# Side-chain swaps in a nanobody against a zinc-ribbon protein

An exposed β-strand poses a double chemical problem: its backbone offers hydrogen bonds in a fixed geometry, while its side chains mix charged groups with greasy ones. The target here, a zinc-ribbon domain-containing protein from Eubacteriales, presents such a strand to a 122-residue nanobody. All structures and outcomes below are computed predictions, not assay measurements.

Target sequence: MSRPMEVIESHECKVLEKYNASLKKQQIAVQQLSDLHWYWVRWSEKHGNTADGIAYCPYCGHKL

Starting nanobody: EVQLVESGGGLVQPGGSLRLSCAASGHTFSGSVMGWFRQAPGQEREFVAWISYSGRNTHYSDSAKGRFTISRDNAKNTVYLQMNSLKPEDTGVYFCAKEWVDIDNGERTYSWGQGTQVTVSS

Numbering is sequential along each chain, not an antibody scheme. At the start, the binder's CDR3 loop pairs with the backbone of target Arg3, Met5 and Val7. CDR1 meets target Glu6 through Glu9, and CDR2 reaches Glu9, Ser10 and Glu12. Each candidate makes one swap in the current lead, the best design so far, and is compared with it.

## V33L

Assume V33L is introduced in CDR1. Is binding predicted to drop?

Prediction: No, it should rise sharply, and this candidate becomes the current lead. Leucine keeps valine's backbone hydrogen bond to target Val7 and its contacts with Val7, Ile8 and Glu9, and also reaches Ser10. The extra carbon probably covers the strand more fully.

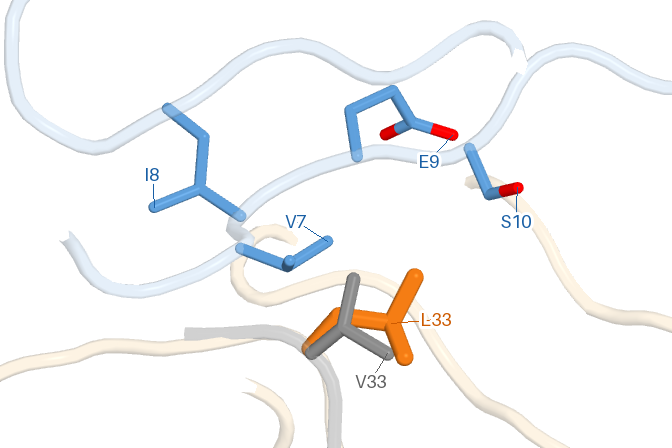
V33L, with the old side chain gray, the new one orange, and target Val7 through Ser10 blue. These views use one predicted model apiece and draw its polar contacts as dashes; some don't hold up in repeat predictions, and the text doesn't count them.

## G106F

Does G106F reduce how well the binder holds the target?

Prediction: Yes, the modelled hold is greatly reduced. Gly106 in CDR3 only grazes target Val41, Asn49, Thr50 and Ala51. With phenylalanine the complex cannot be placed reliably, so crowding by the ring is only a guess.

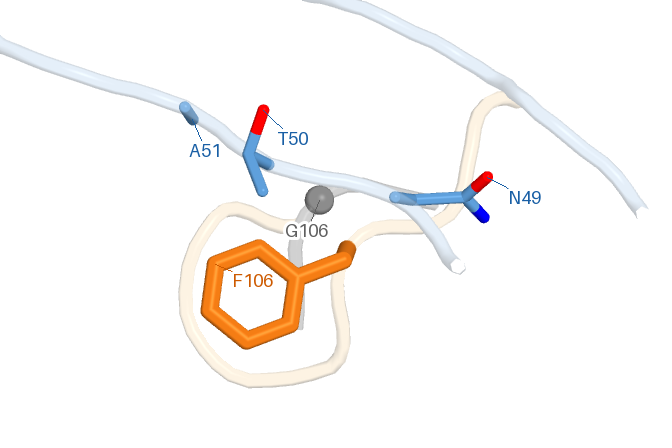
G106F beside target Asn49, Thr50 and Ala51.

## R108L

Is R108L bad news for binding?

Prediction: Yes, the computed news is very bad. Arg108 in CDR3 hydrogen-bonds to the backbone of target Gln27 and rests against Val41. Leucine's side chain cannot donate that bond, a plausible cause, though this candidate yields no trustworthy structure.

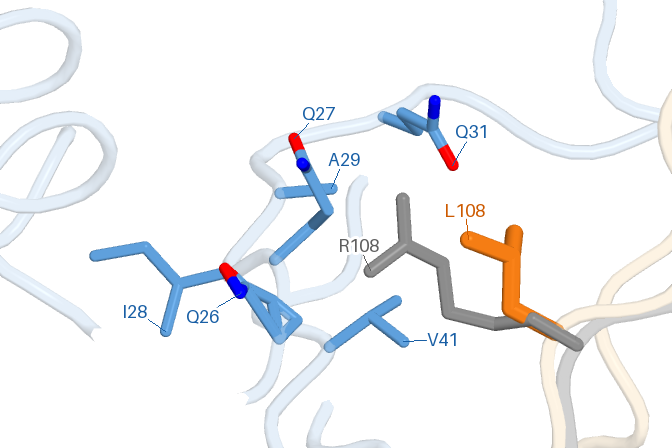
R108L near target Gln27, Gln31 and Val41.

## D102E

Does D102E improve recognition of the target?

Prediction: No, predicted recognition worsens greatly. Asp102 in CDR3 nestles against target Ser2, Arg3 and Pro4, hydrogen-bonding to Ser2 and the Arg3 backbone. Glutamate keeps the charge but may overshoot these partners; its binding geometry remains uncertain.

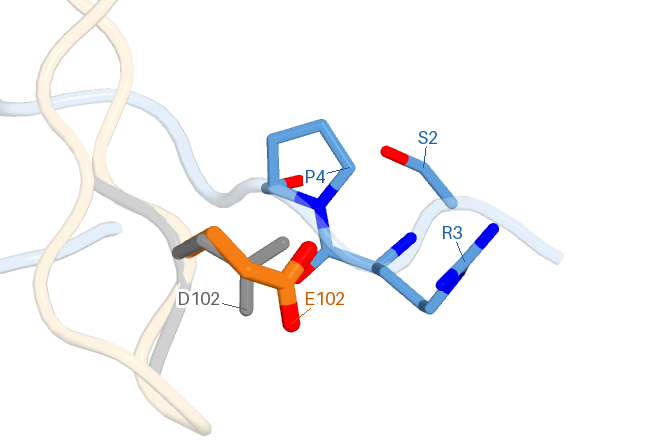
D102E beside target Ser2, Arg3 and Pro4.

## V101F

Does V101F make this a weaker binder?

Prediction: Yes, it is expected to be much weaker. Like valine, this CDR3 phenylalanine pairs with the backbone of target Met5 and touches target Leu33 and Val41. It adds target Ala51, and binder Gly106 gains a hydrogen bond to target Asn49. Despite these additions, the ring may be too bulky.

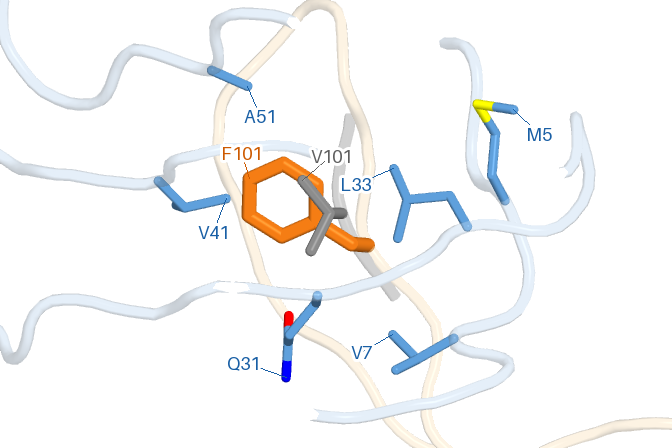
V101F among target Met5, Leu33, Val41 and Ala51.

## G31R

Is G31R likely to strengthen binding?

Prediction: Yes, computed binding strengthens, and the swap joins V33L in the current lead. Glycine and arginine at this CDR1 position both merely brush target Glu6 and Ile8, so contacts do not explain the gain. Longer-range attraction to the acidic strand is one possibility.

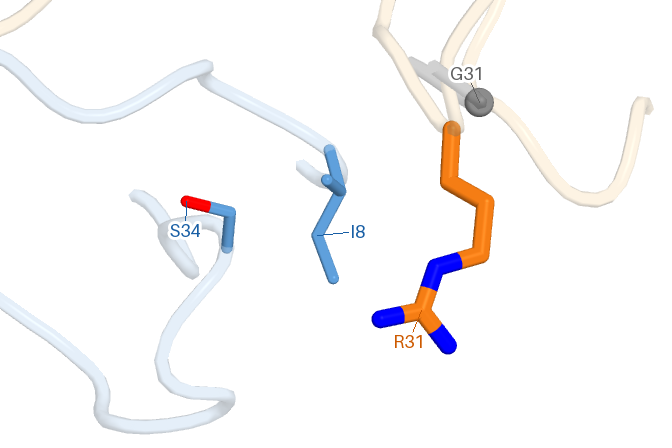
G31R with target Ile8 and Ser34.

## R108Q

Assume R108Q is introduced. Is binding predicted to drop?

Prediction: Yes, it is predicted to drop. Arginine's hydrogen bond to target Gln27 and its contact with Val41 give way to a faint touch on Gln27. Glutamine can donate hydrogen bonds but is probably too short here.

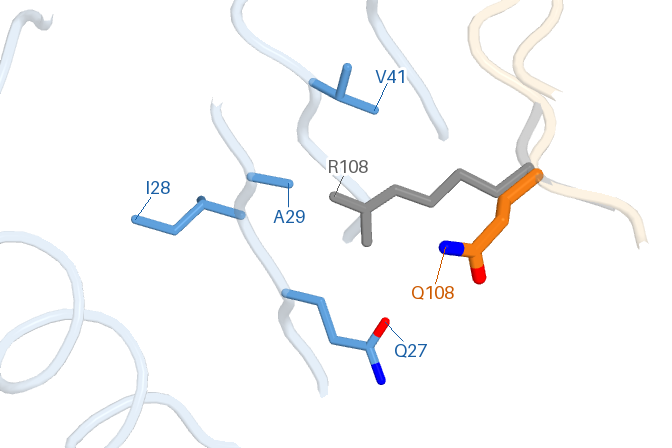
R108Q near target Gln27, Ile28, Ala29 and Val41.

## I103T

Does I103T loosen the binder's hold?

Prediction: Yes, the modelled hold loosens. Ile103 in CDR3 pairs with the backbone of target Arg3 and lies against Arg3, Met5 and Tyr39. Threonine retains only Met5 and Tyr39, and neighbouring binder Asp102 loses contacts with target Ser2 and Arg3. A nonpolar side chain may steady this stretch.

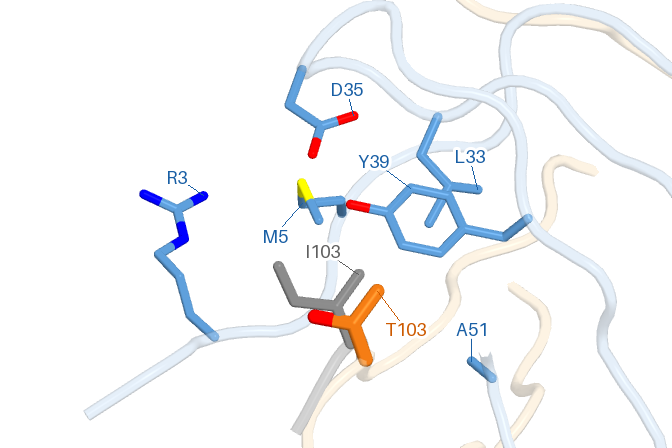
I103T among target Arg3, Met5 and Tyr39.

## R108W

Would R108W be bad news for the binder?

Prediction: Yes, very bad news for predicted binding. Tryptophan spreads over target Gln27, Ile28, Ala29 and Val41 and hydrogen-bonds to Gln31, but forfeits arginine's bond to Gln27. Binder Ser32 loses its bond to target Glu6, and binder Asp102 its contact with target Pro4. Broader coverage apparently cannot replace arginine's polar tip.

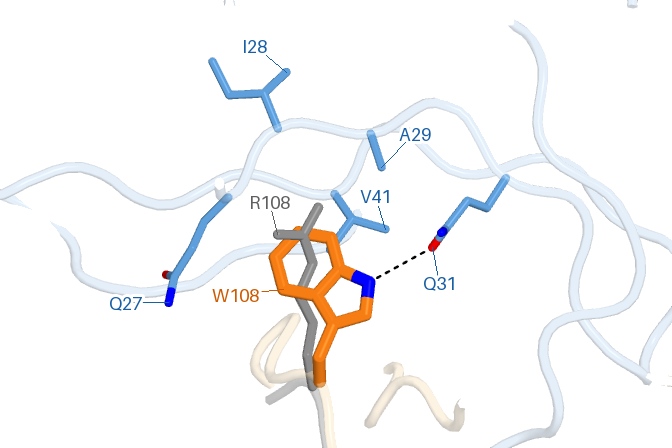
R108W beside target Gln27, Ile28, Ala29, Gln31 and Val41.

## E99K

Does E99K confer improved recognition?

Prediction: Yes, computed recognition improves, and the current lead takes on this swap. Lys99 in CDR3 preserves glutamate's backbone pairing with target Val7 and a hydrogen bond to Gln31, and now also lies along Gln31. Binder Arg108 gains a bond to target Gln26. The reversed charge may also suit the acidic strand.

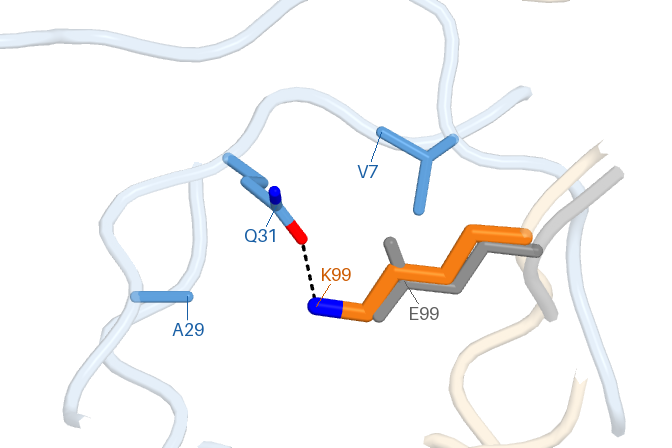
E99K with target Val7, Ala29 and Gln31.

## V101L

Does V101L leave the nanobody a weaker binder?

Prediction: Yes, far weaker as modelled. Leucine keeps valine's contacts with target Met5, Leu33 and Val41, but binder Lys99 and Arg108 lose their hydrogen bonds to target Gln31 and Gln26, respectively. As with phenylalanine, extra bulk seems poorly accommodated.

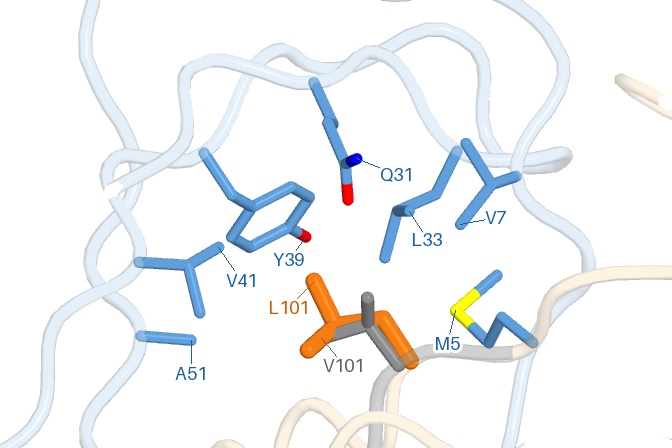
V101L among target Met5, Gln31, Leu33 and Val41.

## R108L alongside Lys99

With binder Arg31 and Lys99 now present, is R108L likely to strengthen binding?

Prediction: No, it is again expected to weaken binding greatly. Leucine still touches target Val41 but drops arginine's bonds to Gln26 and Gln27. At target Glu9, binder Ser54 gains a hydrogen bond while binder Asn57 loses close contact. Nonpolar contact alone appears insufficient at position 108.

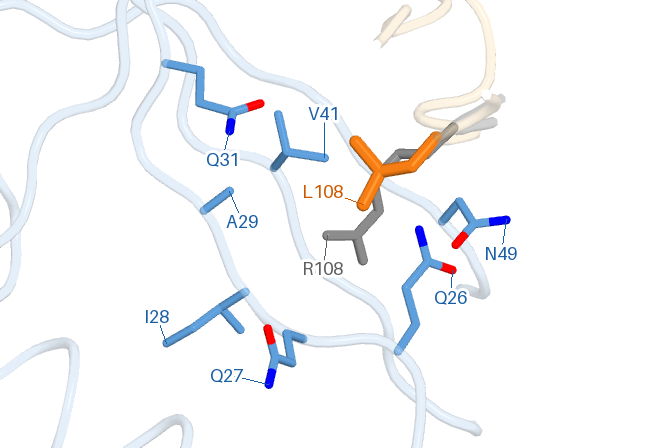
R108L near target Gln26, Gln27 and Val41.

## S32L

Suppose S32L is introduced in CDR1. Is binding predicted to fall?

Prediction: Yes, it is predicted to fall. Serine hydrogen-bonds to target Glu6, whereas leucine only leans against it. Binder Ser30 also loses its bond to that glutamate, and binder Asn57 its close contact with target Glu9. The Glu6 carboxylate probably prefers hydroxyl partners.

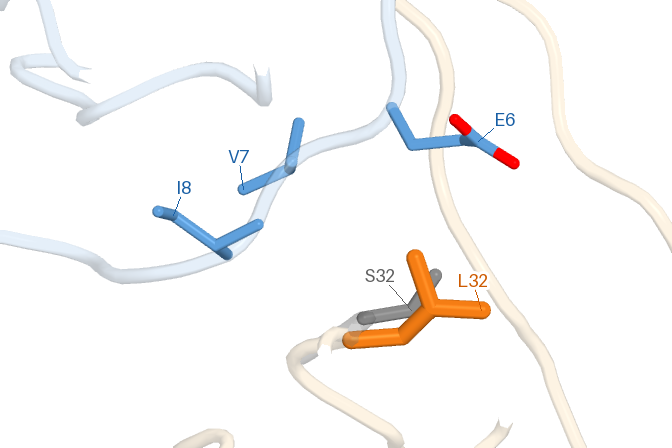
S32L beside target Glu6, Val7 and Ile8.

## I103V

Does I103V reduce the hold on the target?

Prediction: No, the computed hold is about the same, and the current lead keeps isoleucine. Valine preserves the backbone bond to target Arg3 and the contacts with Arg3, Met5 and Tyr39. Since valine and threonine are similar in size, polarity probably explains threonine's loss.

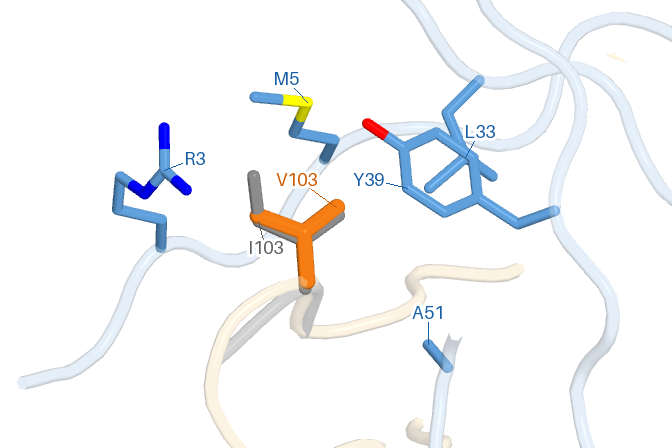
I103V among target Arg3, Met5 and Tyr39.

## S32M

Is S32M bad news for binding?

Prediction: Yes, modelled binding suffers. Methionine gives up serine's hydrogen bond to target Glu6 and only skims Val7 and Ile8. Like leucine, it seems a poor substitute for a small hydrogen-bond donor.

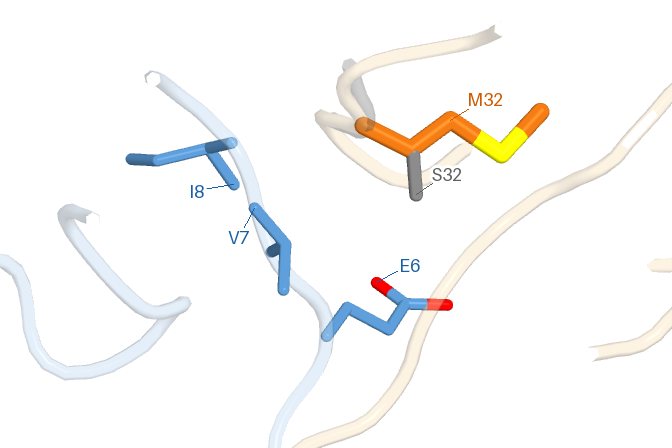
S32M beside target Glu6, Val7 and Ile8.

## L33K

Does L33K in the binder improve recognition?

Prediction: No, predicted recognition worsens. Lysine keeps target Val7 and Ile8 but trades leucine's snug fit against Glu9 and Ser10 for a hydrogen bond to Ser10. Binder Ser32 gains contact with target Glu6, while binder His59 loses target Glu12 and binder Lys99 its bond to target Gln31. The polar gain apparently does not repay the lost fit.

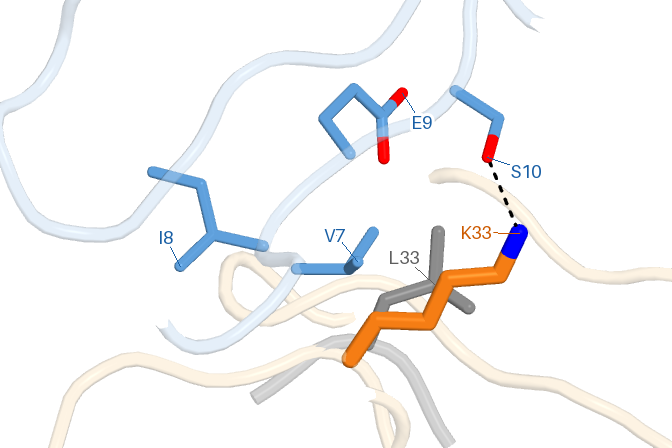
L33K along target Val7 through Ser10.

## L33Q

Does L33Q make the nanobody a weaker binder?

Prediction: Yes, it is computed to be much weaker. Glutamine makes the same trade as lysine. Binder Ser54, Ile103 and Gly106 gain contacts, but Asn57 loses one, and binder Lys99 and Asp104 lose hydrogen bonds to target Gln31 and the Arg3 backbone. Both swaps suggest a nonpolar preference, though the contacts do not settle why glutamine costs more.

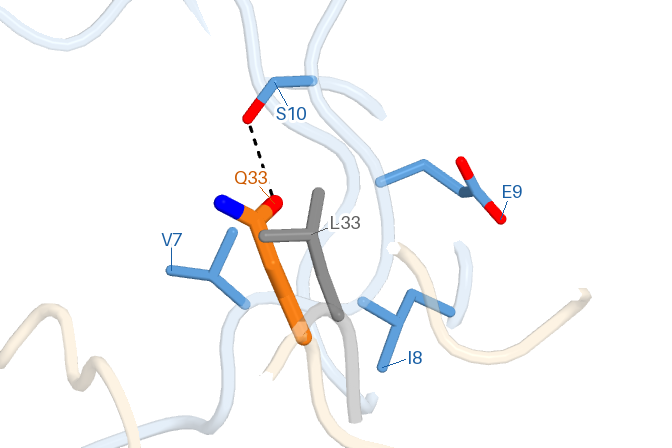
L33Q along target Val7 through Ser10.

## The resulting design

The best design overall carries V33L, G31R and E99K. Its predicted binding is far better than the start's, and its interface is modelled with confidence.

Final sequence: EVQLVESGGGLVQPGGSLRLSCAASGHTFSRSLMGWFRQAPGQEREFVAWISYSGRNTHYSDSAKGRFTISRDNAKNTVYLQMNSLKPEDTGVYFCAKKWVDIDNGERTYSWGQGTQVTVSS

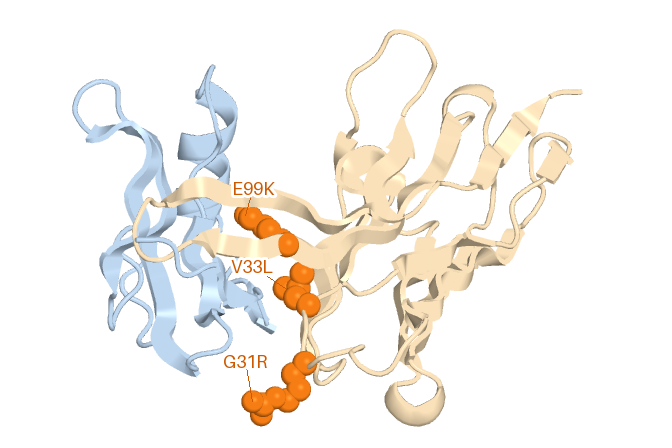
The final complex, target pale blue and binder pale orange, with the side chains from V33L, G31R and E99K as orange spheres.

## What this target wants

The predictions favor a binder whose positions 33, 99, 101 and 103 pair with the backbone of the target's N-terminal strand. Three of these call for nonpolar side chains of suitable size: leucine at 33, valine at 101, and isoleucine or valine at 103.

Around them, the predictions favor polar groups with the proper reach: binder Ser32 for target Glu6, binder Asp102 for target Ser2 and Arg3, and binder Arg108 for target Gln26 and Gln27. Arginine at 31 and lysine at 99 also help. The salt bridges from binder Lys98 and Asp104 to target Glu6 and Arg3 persist but are untested.

They disfavor polar side chains at 33 and 103, added bulk at 101 and 106, a longer acid at 102, greasy residues at 32, and every tested replacement of Arg108, even one that touches more of the target.